Engineer: The target is flagellar biosynthesis protein FliT from Pectobacteriaceae: MHVSQSMLNGYQSILNLSIDMLQLAQQADWEKLIELEQQYVNAINKLPVITEEQPHNATLSEQQQIQDYLQQILHNESEISRLLKVRMEELKTLIGTSSRQKSVNQAYHKFADDESMLPGDIS

The starting nanobody, numbered sequentially, is: EVQLVESGGGLVQPGRSLTLSCAASGFTVSDYYMGWYRQAPGKQRELVAAIYGGVTDYADSVKGRFTISRDNAKNSIYLQMNSLRPEDTALYYCAARETPFRILAYWGQGTQVTVSS

This is the structural model for those sequences.
Amino acid sequence: MHVSQSMLNGYQSILNLSIDMLQLAQQADWEKLIELEQQYVNAINKLPVITEEQPHNATLSEQQQIQDYLQQILHNESEISRLLKVRMEELKTLIGTSSRQKSVNQAYHKFADDESMLPGDIS
Amino acid sequence: EVQLVESGGGLVQPGRSLTLSCAASGFTVSDYYMGWYRQAPGKQRELVAAIYGGVTDYADSVKGRFTISRDNAKNSIYLQMNSLRPEDTALYYCAARETPFRILAYWGQGTQVTVSS
């Protein structure tokens, strides 16, 4: 299997995960979104790296397919982030204090606590 | 314009220590998911350590031996590598992602670490 086919498979897997994550965000299933995020990060970490010194040997058709996957992935990432932000604001307004706020915060900031988002924090 | 510059790699004997540095420009490291990755010849790239906010994460193979840290004043991250083994031989990369869900990352050029008896 040459490098271009491994890249196509990698991007396709990431796209499929991003679609599932977007659906979970639309359904407000934040706990399952957190579980899937780890698979998403792992898939990104396995993606082959192409540098200027190791250019693509993919065909023009394969390069276009990778670009199409990437555009869809970027769109889904943006929509997931938007839905998380909107939901956090709605929960703050509706409930005041909320156990659901913790689940949404976890989905958005899986590797950080809430204080790391505040300007001026030392840690 | 974003730039990541790694340094501190080299040839060392097993059991010795090295400190890798990654200087960032164009963004604030404390706002980003920052990580060290490595790729040995013939192997896939693997996460070694990550820092985001106040939380760190480590690969099982380096836990207890490696420490990631952040110096906000120098806009840099570091990897302290103790008790180095031949299996740690790899090209080490610094990487930054704007959010945890971003496929796009900024990568440094890498710094070679070679552990040879």
């Amino acid at each position: 299997m040459h490098v271009s086919q491994s890249m196509l498979n990698g991007y396709q897997s990431i796209l499929n995960l991003s679609i599932d994550m977007l659906q979970l965000a639309q359904q407000a299933d934040w706990e399952k979104l957190i579980e899937l995020e780890q698979q998403y990060v792992n898939a990104i970490n396995k993606l082959p790296v192409i540098t200027e010194e190791q250019p693509h040997n993919a065909t023009l058709s394969e390069q276009q397919q990778i670009q199409d996957y990437l555009q869809q992935i970027l769109h889904n990432e943006s929509e997931i982030s938007r839905l998380l932000k909107v939901r956090m604001e709605e929960l703050k307004t509706l409930i005041g204090t909320s156990s659901r706020q913790k689940s949404v915060n976890q989905a958005y900031h899986k590797f950080a606590d809430d204080e790391s988002m505040l300007p001026g924090d030392i840690s | 314009e974003v730039q990541l510059v790694e340094s501190g790699g080299g040839l060392v004997q097993p059991g010795r220590s090295l400190t890798l540095s990654c200087a960032a420009s164009g963004f604030t490291v404390s706002d980003y998911y920052m990580g060290w990755y490595r790729q040995a010849p013939g192997k896939q790239r693997e996460l070694v350590a990550a820092i985001y906010g106040g939380v760190t994460d480590y690969a099982d193979s380096v836990k207890g031996r490696f420490t990631i840290s952040r110096d906000n004043a120098k806009n840099s991250i570091y990897l302290q590598m103790n008790s180095l083994r031949p299996e740690d031989t790899a090209l080490y990369y610094c990487a930054a992602r704007e959010t945890p869900f971003r496929i796009l990352a900024y990568w440094g050029q890498g710094t070679q670490v070679t552990v040879s008896s």

Analyst: All structures and binding effects here are model predictions, not experimental findings.

Engineer: What does Phe101→Asn/Arg102→Lys do in the binder's CDR3?

Analyst: It scores far above the start and becomes the running best. Phe101 lies against target Met21 and Glu37, whereas Asn101 meets target Tyr40 and hydrogen-bonds to Glu37, a carboxylate that may prefer an amide to a ring. Lys102, like the arginine, only grazes FliT. The binder also shifts, bringing its Pro100 against target Val41 and its Tyr33 into a hydrogen bond with target Asn45.

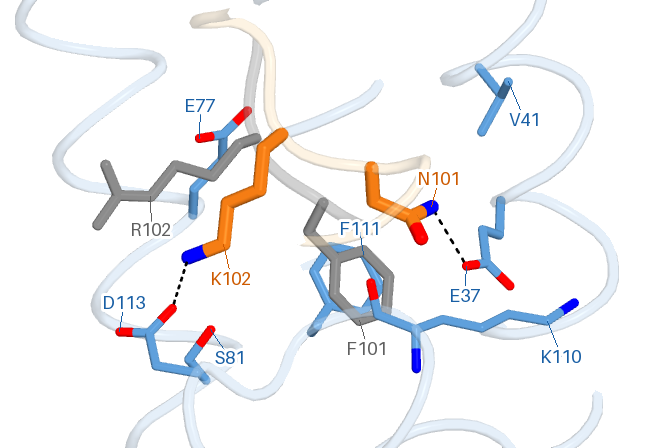
Phe101→Asn/Arg102→Lys, old side chains gray and new orange, with target residues including Glu37 and Ser81 in blue. Throughout, dashed lines are the polar contacts of just the one model drawn; the description keeps to bonds found in a majority of the models.

Engineer: From there, what about Glu98→Arg/Lys102→Ile in CDR3?

Analyst: That mutant is far less likely to bind, by the model, and has no reliable placement. Glu98 has no stable contact and Lys102 only glancing ones, so the contacts don't explain the loss.

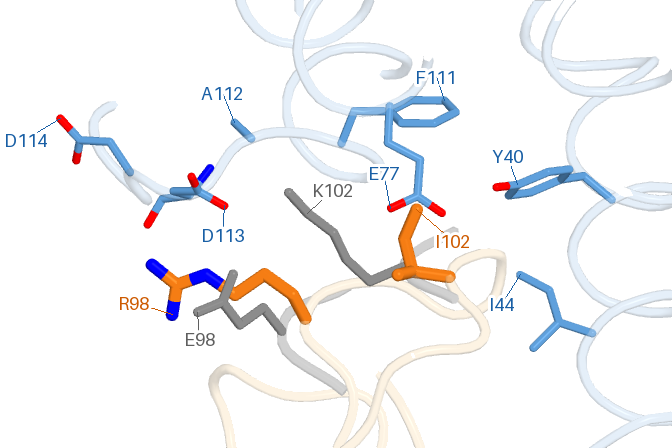
Glu98→Arg/Lys102→Ile overlaid on the earlier pose, with target Glu77 and Asp114.

Engineer: And Pro100→Ile/Leu104→Tyr in that loop?

Analyst: It scores far below the running best, with no trustworthy pose. Pro100 rests on target Val41, and Leu104 on target Leu70 and Leu74. Losing proline may loosen the loop, and tyrosine may crowd that leucine patch.

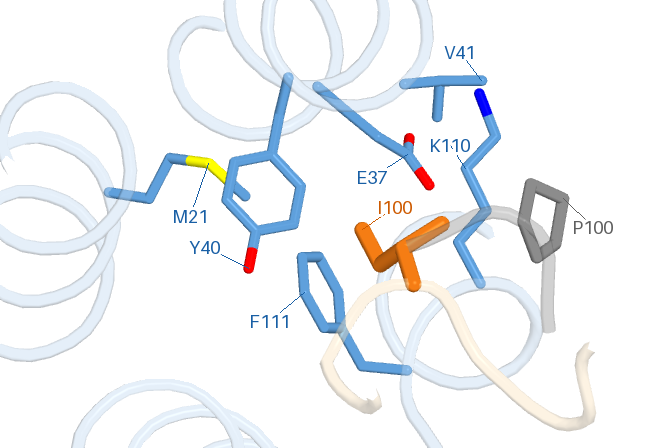
Pro100→Ile overlaid on the earlier pose, with target Tyr40 and Val41.

Engineer: How does Asn101→Leu/Ile103→Pro fare?

Analyst: It is expected to be a much weaker binder, and its placement is uncertain. Ile103 nestles among target Ile14, Ile44, Leu70 and Ile73, its backbone hydrogen-bonded to Glu77. Proline lacks the backbone NH for that bond, and leucine cannot replace Asn101's bond to target Glu37. Either loss could matter.

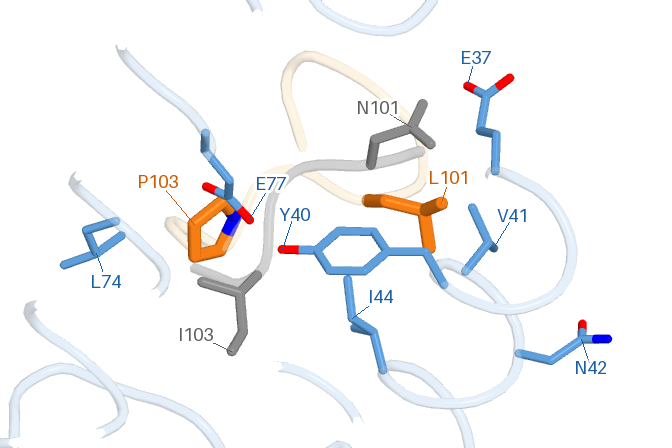
Asn101→Leu/Ile103→Pro overlaid on the earlier pose, with target Glu37 and Glu77.

Engineer: What about Pro100→Val/Asn101→Phe?

Analyst: This scores far below the running best and finds no convincing pose. Giving up the proline on target Val41 and the amide bonded to target Glu37 may unsettle the loop.

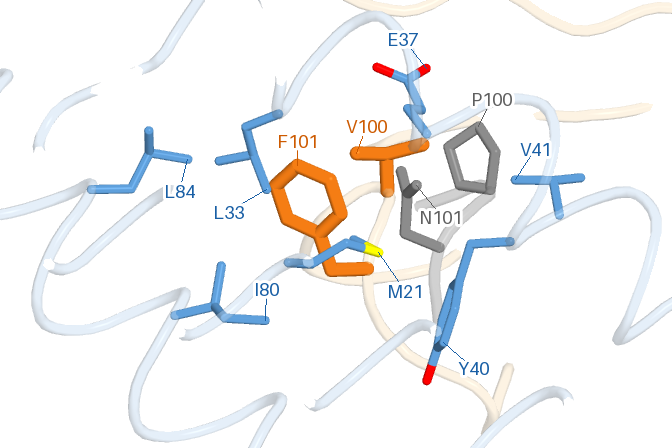
Pro100→Val/Asn101→Phe with target Glu37, Tyr40 and Val41.

Engineer: And Tyr52→Phe/Asn101→Ser, which also involves CDR2?

Analyst: By the model, it is much less likely to bind, with no dependable pose. Tyr52 has no lasting contact, so suspicion falls on serine, perhaps too short to reach target Glu37.

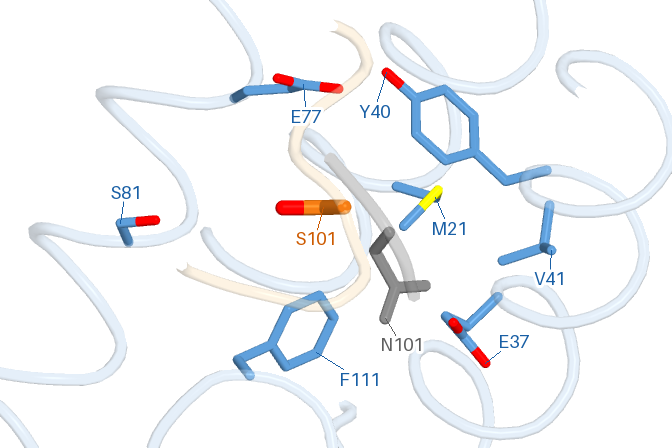
Asn101→Ser with target Glu37 and Tyr40.

Engineer: What comes of Thr99→Lys/Ile103→Leu in CDR3?

Analyst: It scores below the running best. Thr99 only brushes target Ala112, while Lys99 lies against target His109 and Lys110, and hydrogen bonds appear elsewhere. Leu103 keeps the backbone bond to target Glu77 but loses packing against that residue and Ile14, which may outweigh the gains.

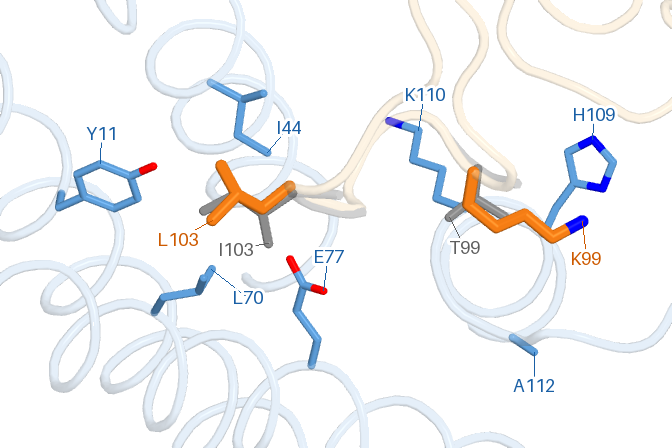
Thr99→Lys/Ile103→Leu with target Ile44, Glu77, His109 and Lys110.

Engineer: How about Tyr52→Ser/Thr99→Ala?

Analyst: This mutant is expected to be a stronger binder and becomes the running best. Neither smaller side chain holds a contact, and binder Tyr33 loses its hydrogen bond to target Asn45, so the contacts leave the gain unexplained.

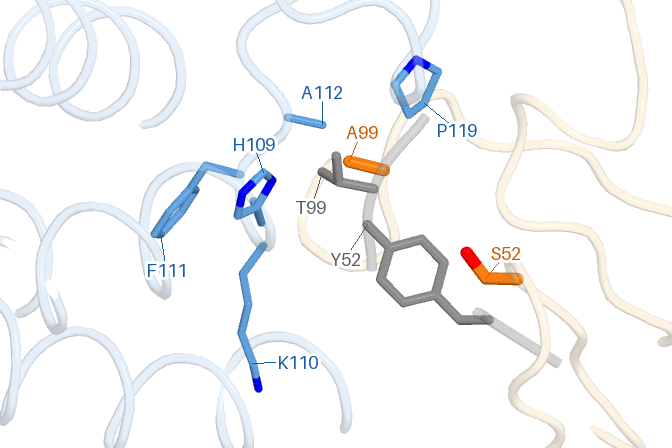
Tyr52→Ser/Thr99→Ala with target Phe111 and Ala112.

Engineer: And Arg97→Lys/Ala99→Gly in CDR3?

Analyst: It scores far below the running best and cannot be placed reliably. Arg97 only skims target Ile44 and Asn45, and Ala99 has no regular partner. Glycine might make the loop too flexible, but the contacts say little.

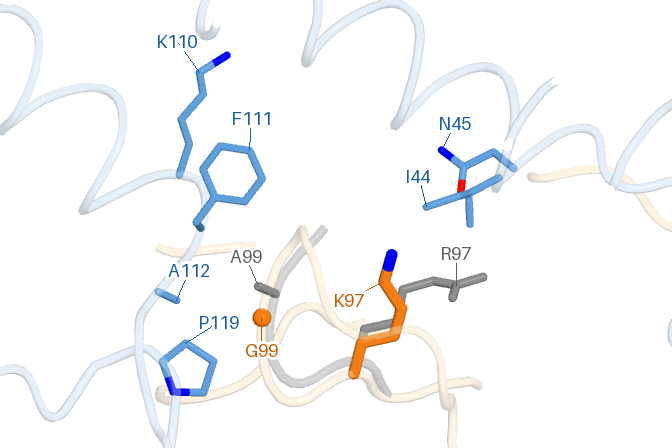
Arg97→Lys/Ala99→Gly overlaid on the earlier pose, with target Ile44 and Asn45.

Engineer: What does Asp31→Ser/Ile103→Leu do?

Analyst: A weaker binder is expected. Position 31, in CDR1, has no stable contact either way. Leu103 retains target Ile44, Leu70, Ile73 and the Glu77 bond but loses Tyr11, Ile14 and Leu47. Both Leu103 mutants thus suggest that isoleucine's branching fits this hydrophobic pocket better.

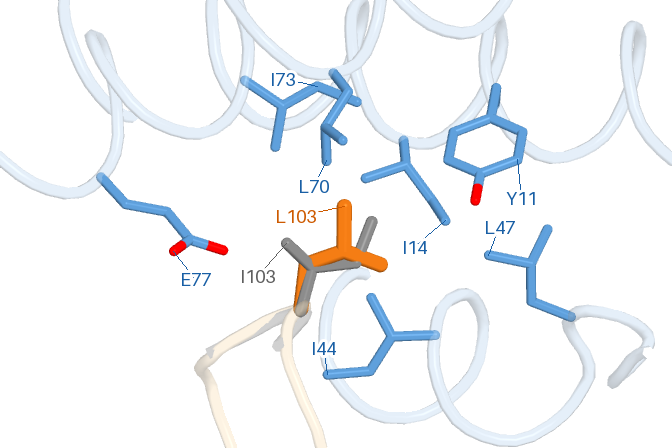
Ile103→Leu with target Tyr11, Ile14 and Leu47.

Engineer: And Phe27→Gly/Ile103→Thr?

Analyst: The model makes it far less likely to bind and gives no clear pose. Threonine keeps the branching but would put a hydroxyl among target Ile14, Ile44 and Leu70. Phe27 has no persistent target contact, though it may support CDR1's shape.

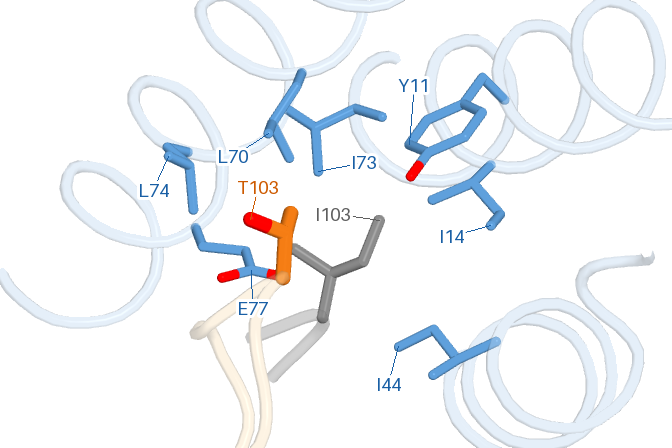
Ile103→Thr overlaid on the earlier pose, with target Ile14, Ile44 and Leu70.

Engineer: What about Val55→Ser/Glu98→Gln?

Analyst: It scores above the running best and takes its place. Glu98 sits near target Asp114, so neutral glutamine plausibly relieves repulsion without forming a contact of its own. Position 55, in CDR2, holds no contact before or after, but the pose shifts and the credit cannot be divided.

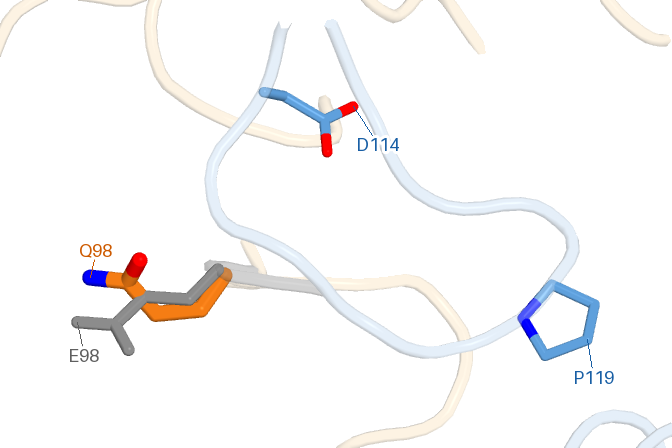
Glu98→Gln with target Asp114 and Pro119.

Engineer: How does Ile103→Glu/Leu104→Phe do?

Analyst: It is expected to be a far weaker binder, with no settled pose. Glutamate would bury a charge in Ile103's pocket, near target Glu77, and phenylalanine may not fit where Leu104 meets target Leu74.

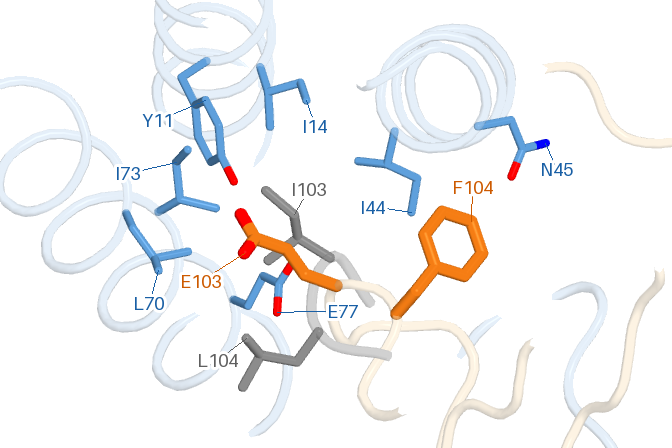
Ile103→Glu/Leu104→Phe overlaid on the earlier pose, with target Ile44, Leu70 and Glu77.

Engineer: And Lys102→Ala/Leu104→Pro?

Analyst: That pair scores far below the running best, its placement unresolved. Alanine cannot make the hydrogen bond Lys102 now forms with target Ser81, and proline may distort the backbone where Leu104 touches target Leu74.

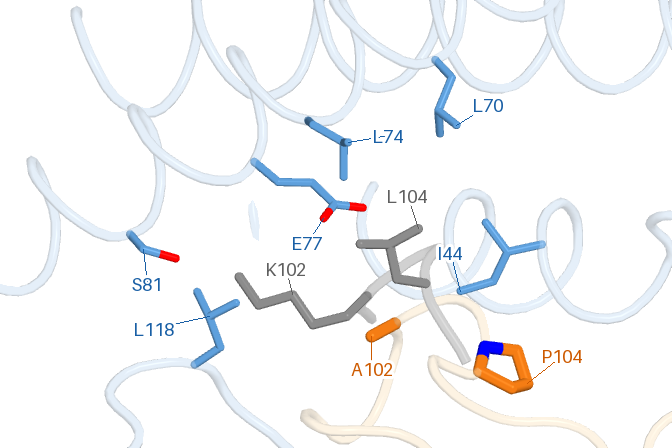
Lys102→Ala/Leu104→Pro overlaid on the earlier pose, with target Leu74 and Ser81.

Engineer: What happens with Asn101→Phe/Lys102→Arg, restoring both starting residues?

Analyst: Binding becomes much less likely, by the model, and no pose is convincing. Asn101 against target Glu37 and Lys102 bonded to target Ser81 seem to suit these polar partners better than the bulkier originals.

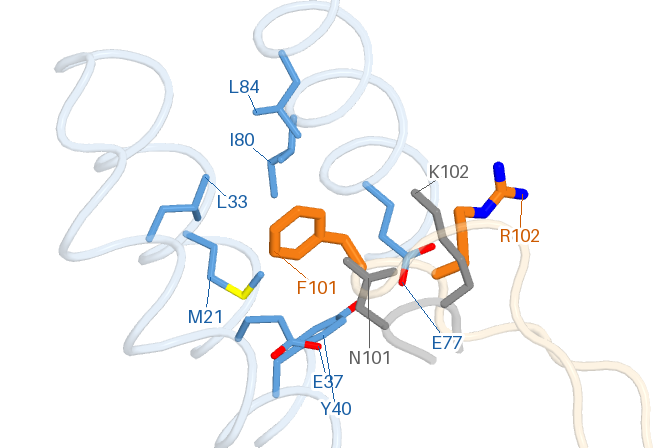
Asn101→Phe/Lys102→Arg with target Glu37, Tyr40 and Glu77.

Engineer: And Pro100→Gln/Lys102→Tyr?

Analyst: It scores far below the running best and docks differently. Position 100 moves from grazing target Val41 and Ile44 to grazing the helix around Glu77. Tyr102 trades the bond with target Ser81 for packing on Val41 and Ile44 and a backbone bond to Glu77, apparently a poor exchange.

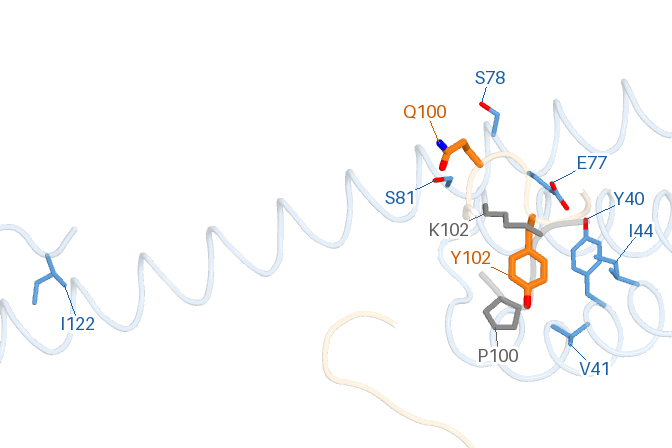
Pro100→Gln/Lys102→Tyr with target Val41, Ile44, Glu77 and Ser81.

Engineer: What about Gly54→Tyr/Leu104→Phe?

Analyst: A much weaker binder is expected, without a reliable pose. The phenyl ring may again be too bulky beside target Leu74. Gly54 has no stable contact, but replacing it could strain CDR2.

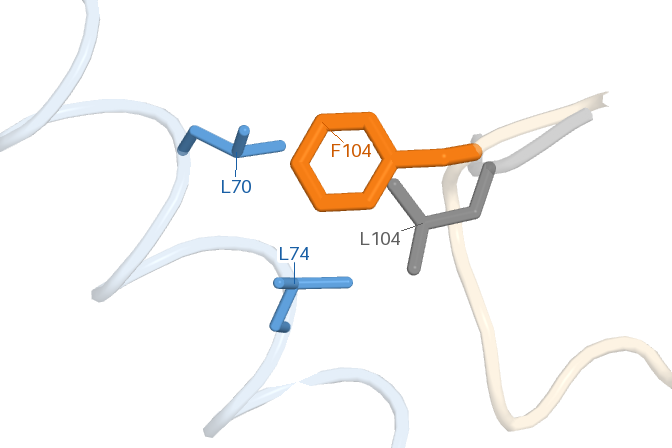
Leu104→Phe overlaid on the earlier pose, with target Leu70 and Leu74.

Engineer: How does Gln98→Glu/Asn101→Phe compare?

Analyst: It scores below the running best. In a different pose, Phe101 keeps contact with target Glu37, adds a backbone bond to it and reaches Val41 and Ile44. Glu98 restores a negative charge but finds no partner. These contacts don't account for the decline.

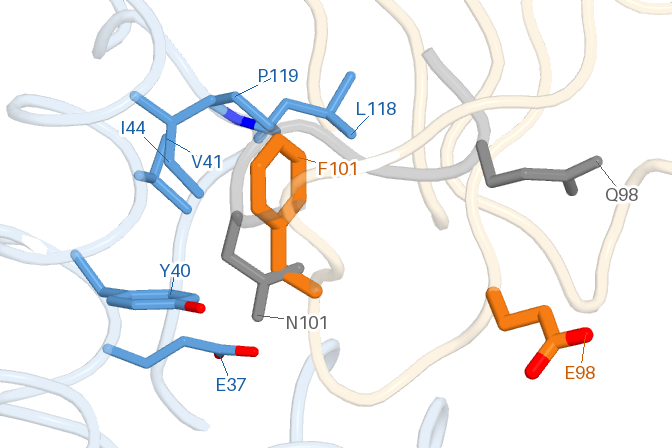
Gln98→Glu/Asn101→Phe with target Glu37, Val41 and Ile44.

Engineer: And Arg97→Met/Lys102→Tyr?

Analyst: By the model, it is far less likely to bind, with no credible placement. Arg97 leans on target Ile44 and Lys102 bonds to target Ser81. Disturbing those contacts, or removing positive charges from a loop that meets target glutamates, may be responsible.

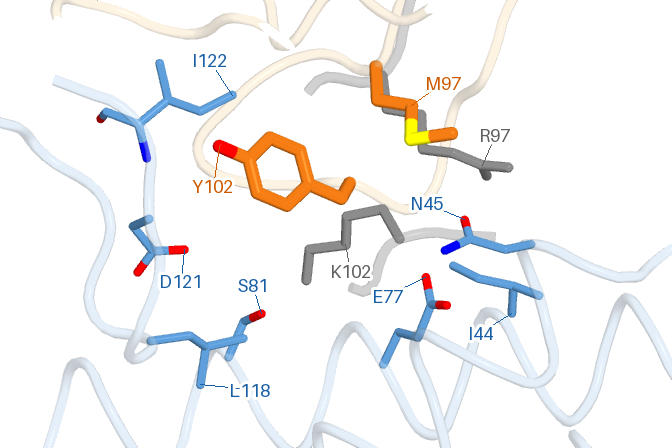
Arg97→Met/Lys102→Tyr overlaid on the earlier pose, with target Ile44 and Ser81.

Engineer: Which design is best overall?

Analyst: The one carrying Tyr52→Ser/Val55→Ser/Glu98→Gln/Thr99→Ala/Phe101→Asn/Arg102→Lys. It scores far above the start, with a confidently predicted interface: EVQLVESGGGLVQPGRSLTLSCAASGFTVSDYYMGWYRQAPGKQRELVAAISGGSTDYADSVKGRFTISRDNAKNSIYLQMNSLRPEDTALYYCAARQAPNKILAYWGQGTQVTVSS

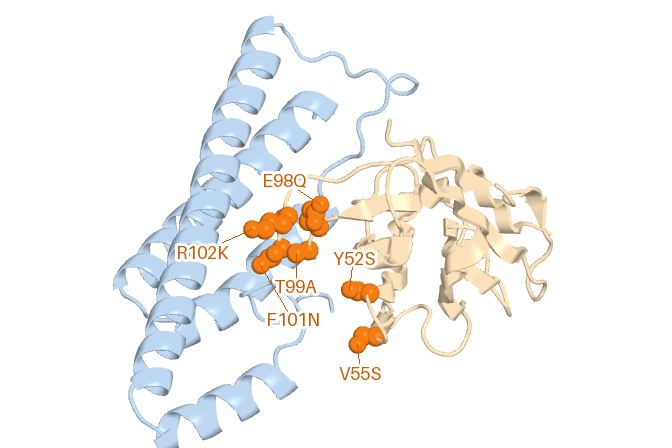
The final complex, target pale blue and binder pale orange, with side chains that differ from the start as orange spheres.

Engineer: What does FliT want from a binder?

Analyst: The predictions favor a hydrophobic CDR3 anchor with polar neighbors. Ile103 fills the pocket of target Tyr11, Ile14, Ile44, Leu47, Leu70 and Ile73, its backbone bonded to Glu77, while aliphatic Leu104 covers target Leu74. Alongside, they favor Asn101's small amide at target Glu37, Lys102's amine at target Ser81 and Arg97's long chain on target Ile44, with proline at 100, a neutral residue at 98 and small ones at 52, 55 and 99.

The unchanged framework also carries the interface. Binder Tyr37, Tyr93 and Gln109 hydrogen-bond to target Asn45, Gln54 and Glu53 respectively, binder Arg45 bonds to the target's backbone, and binder Trp107 rests on target Val49.

Because the mutations come in pairs, preferences at single positions remain inferences. With that caution, the predictions argue against leucine, proline or polar residues at 103, aromatics or proline at 104, large hydrophobic groups or serine at 101, and replacing Lys102.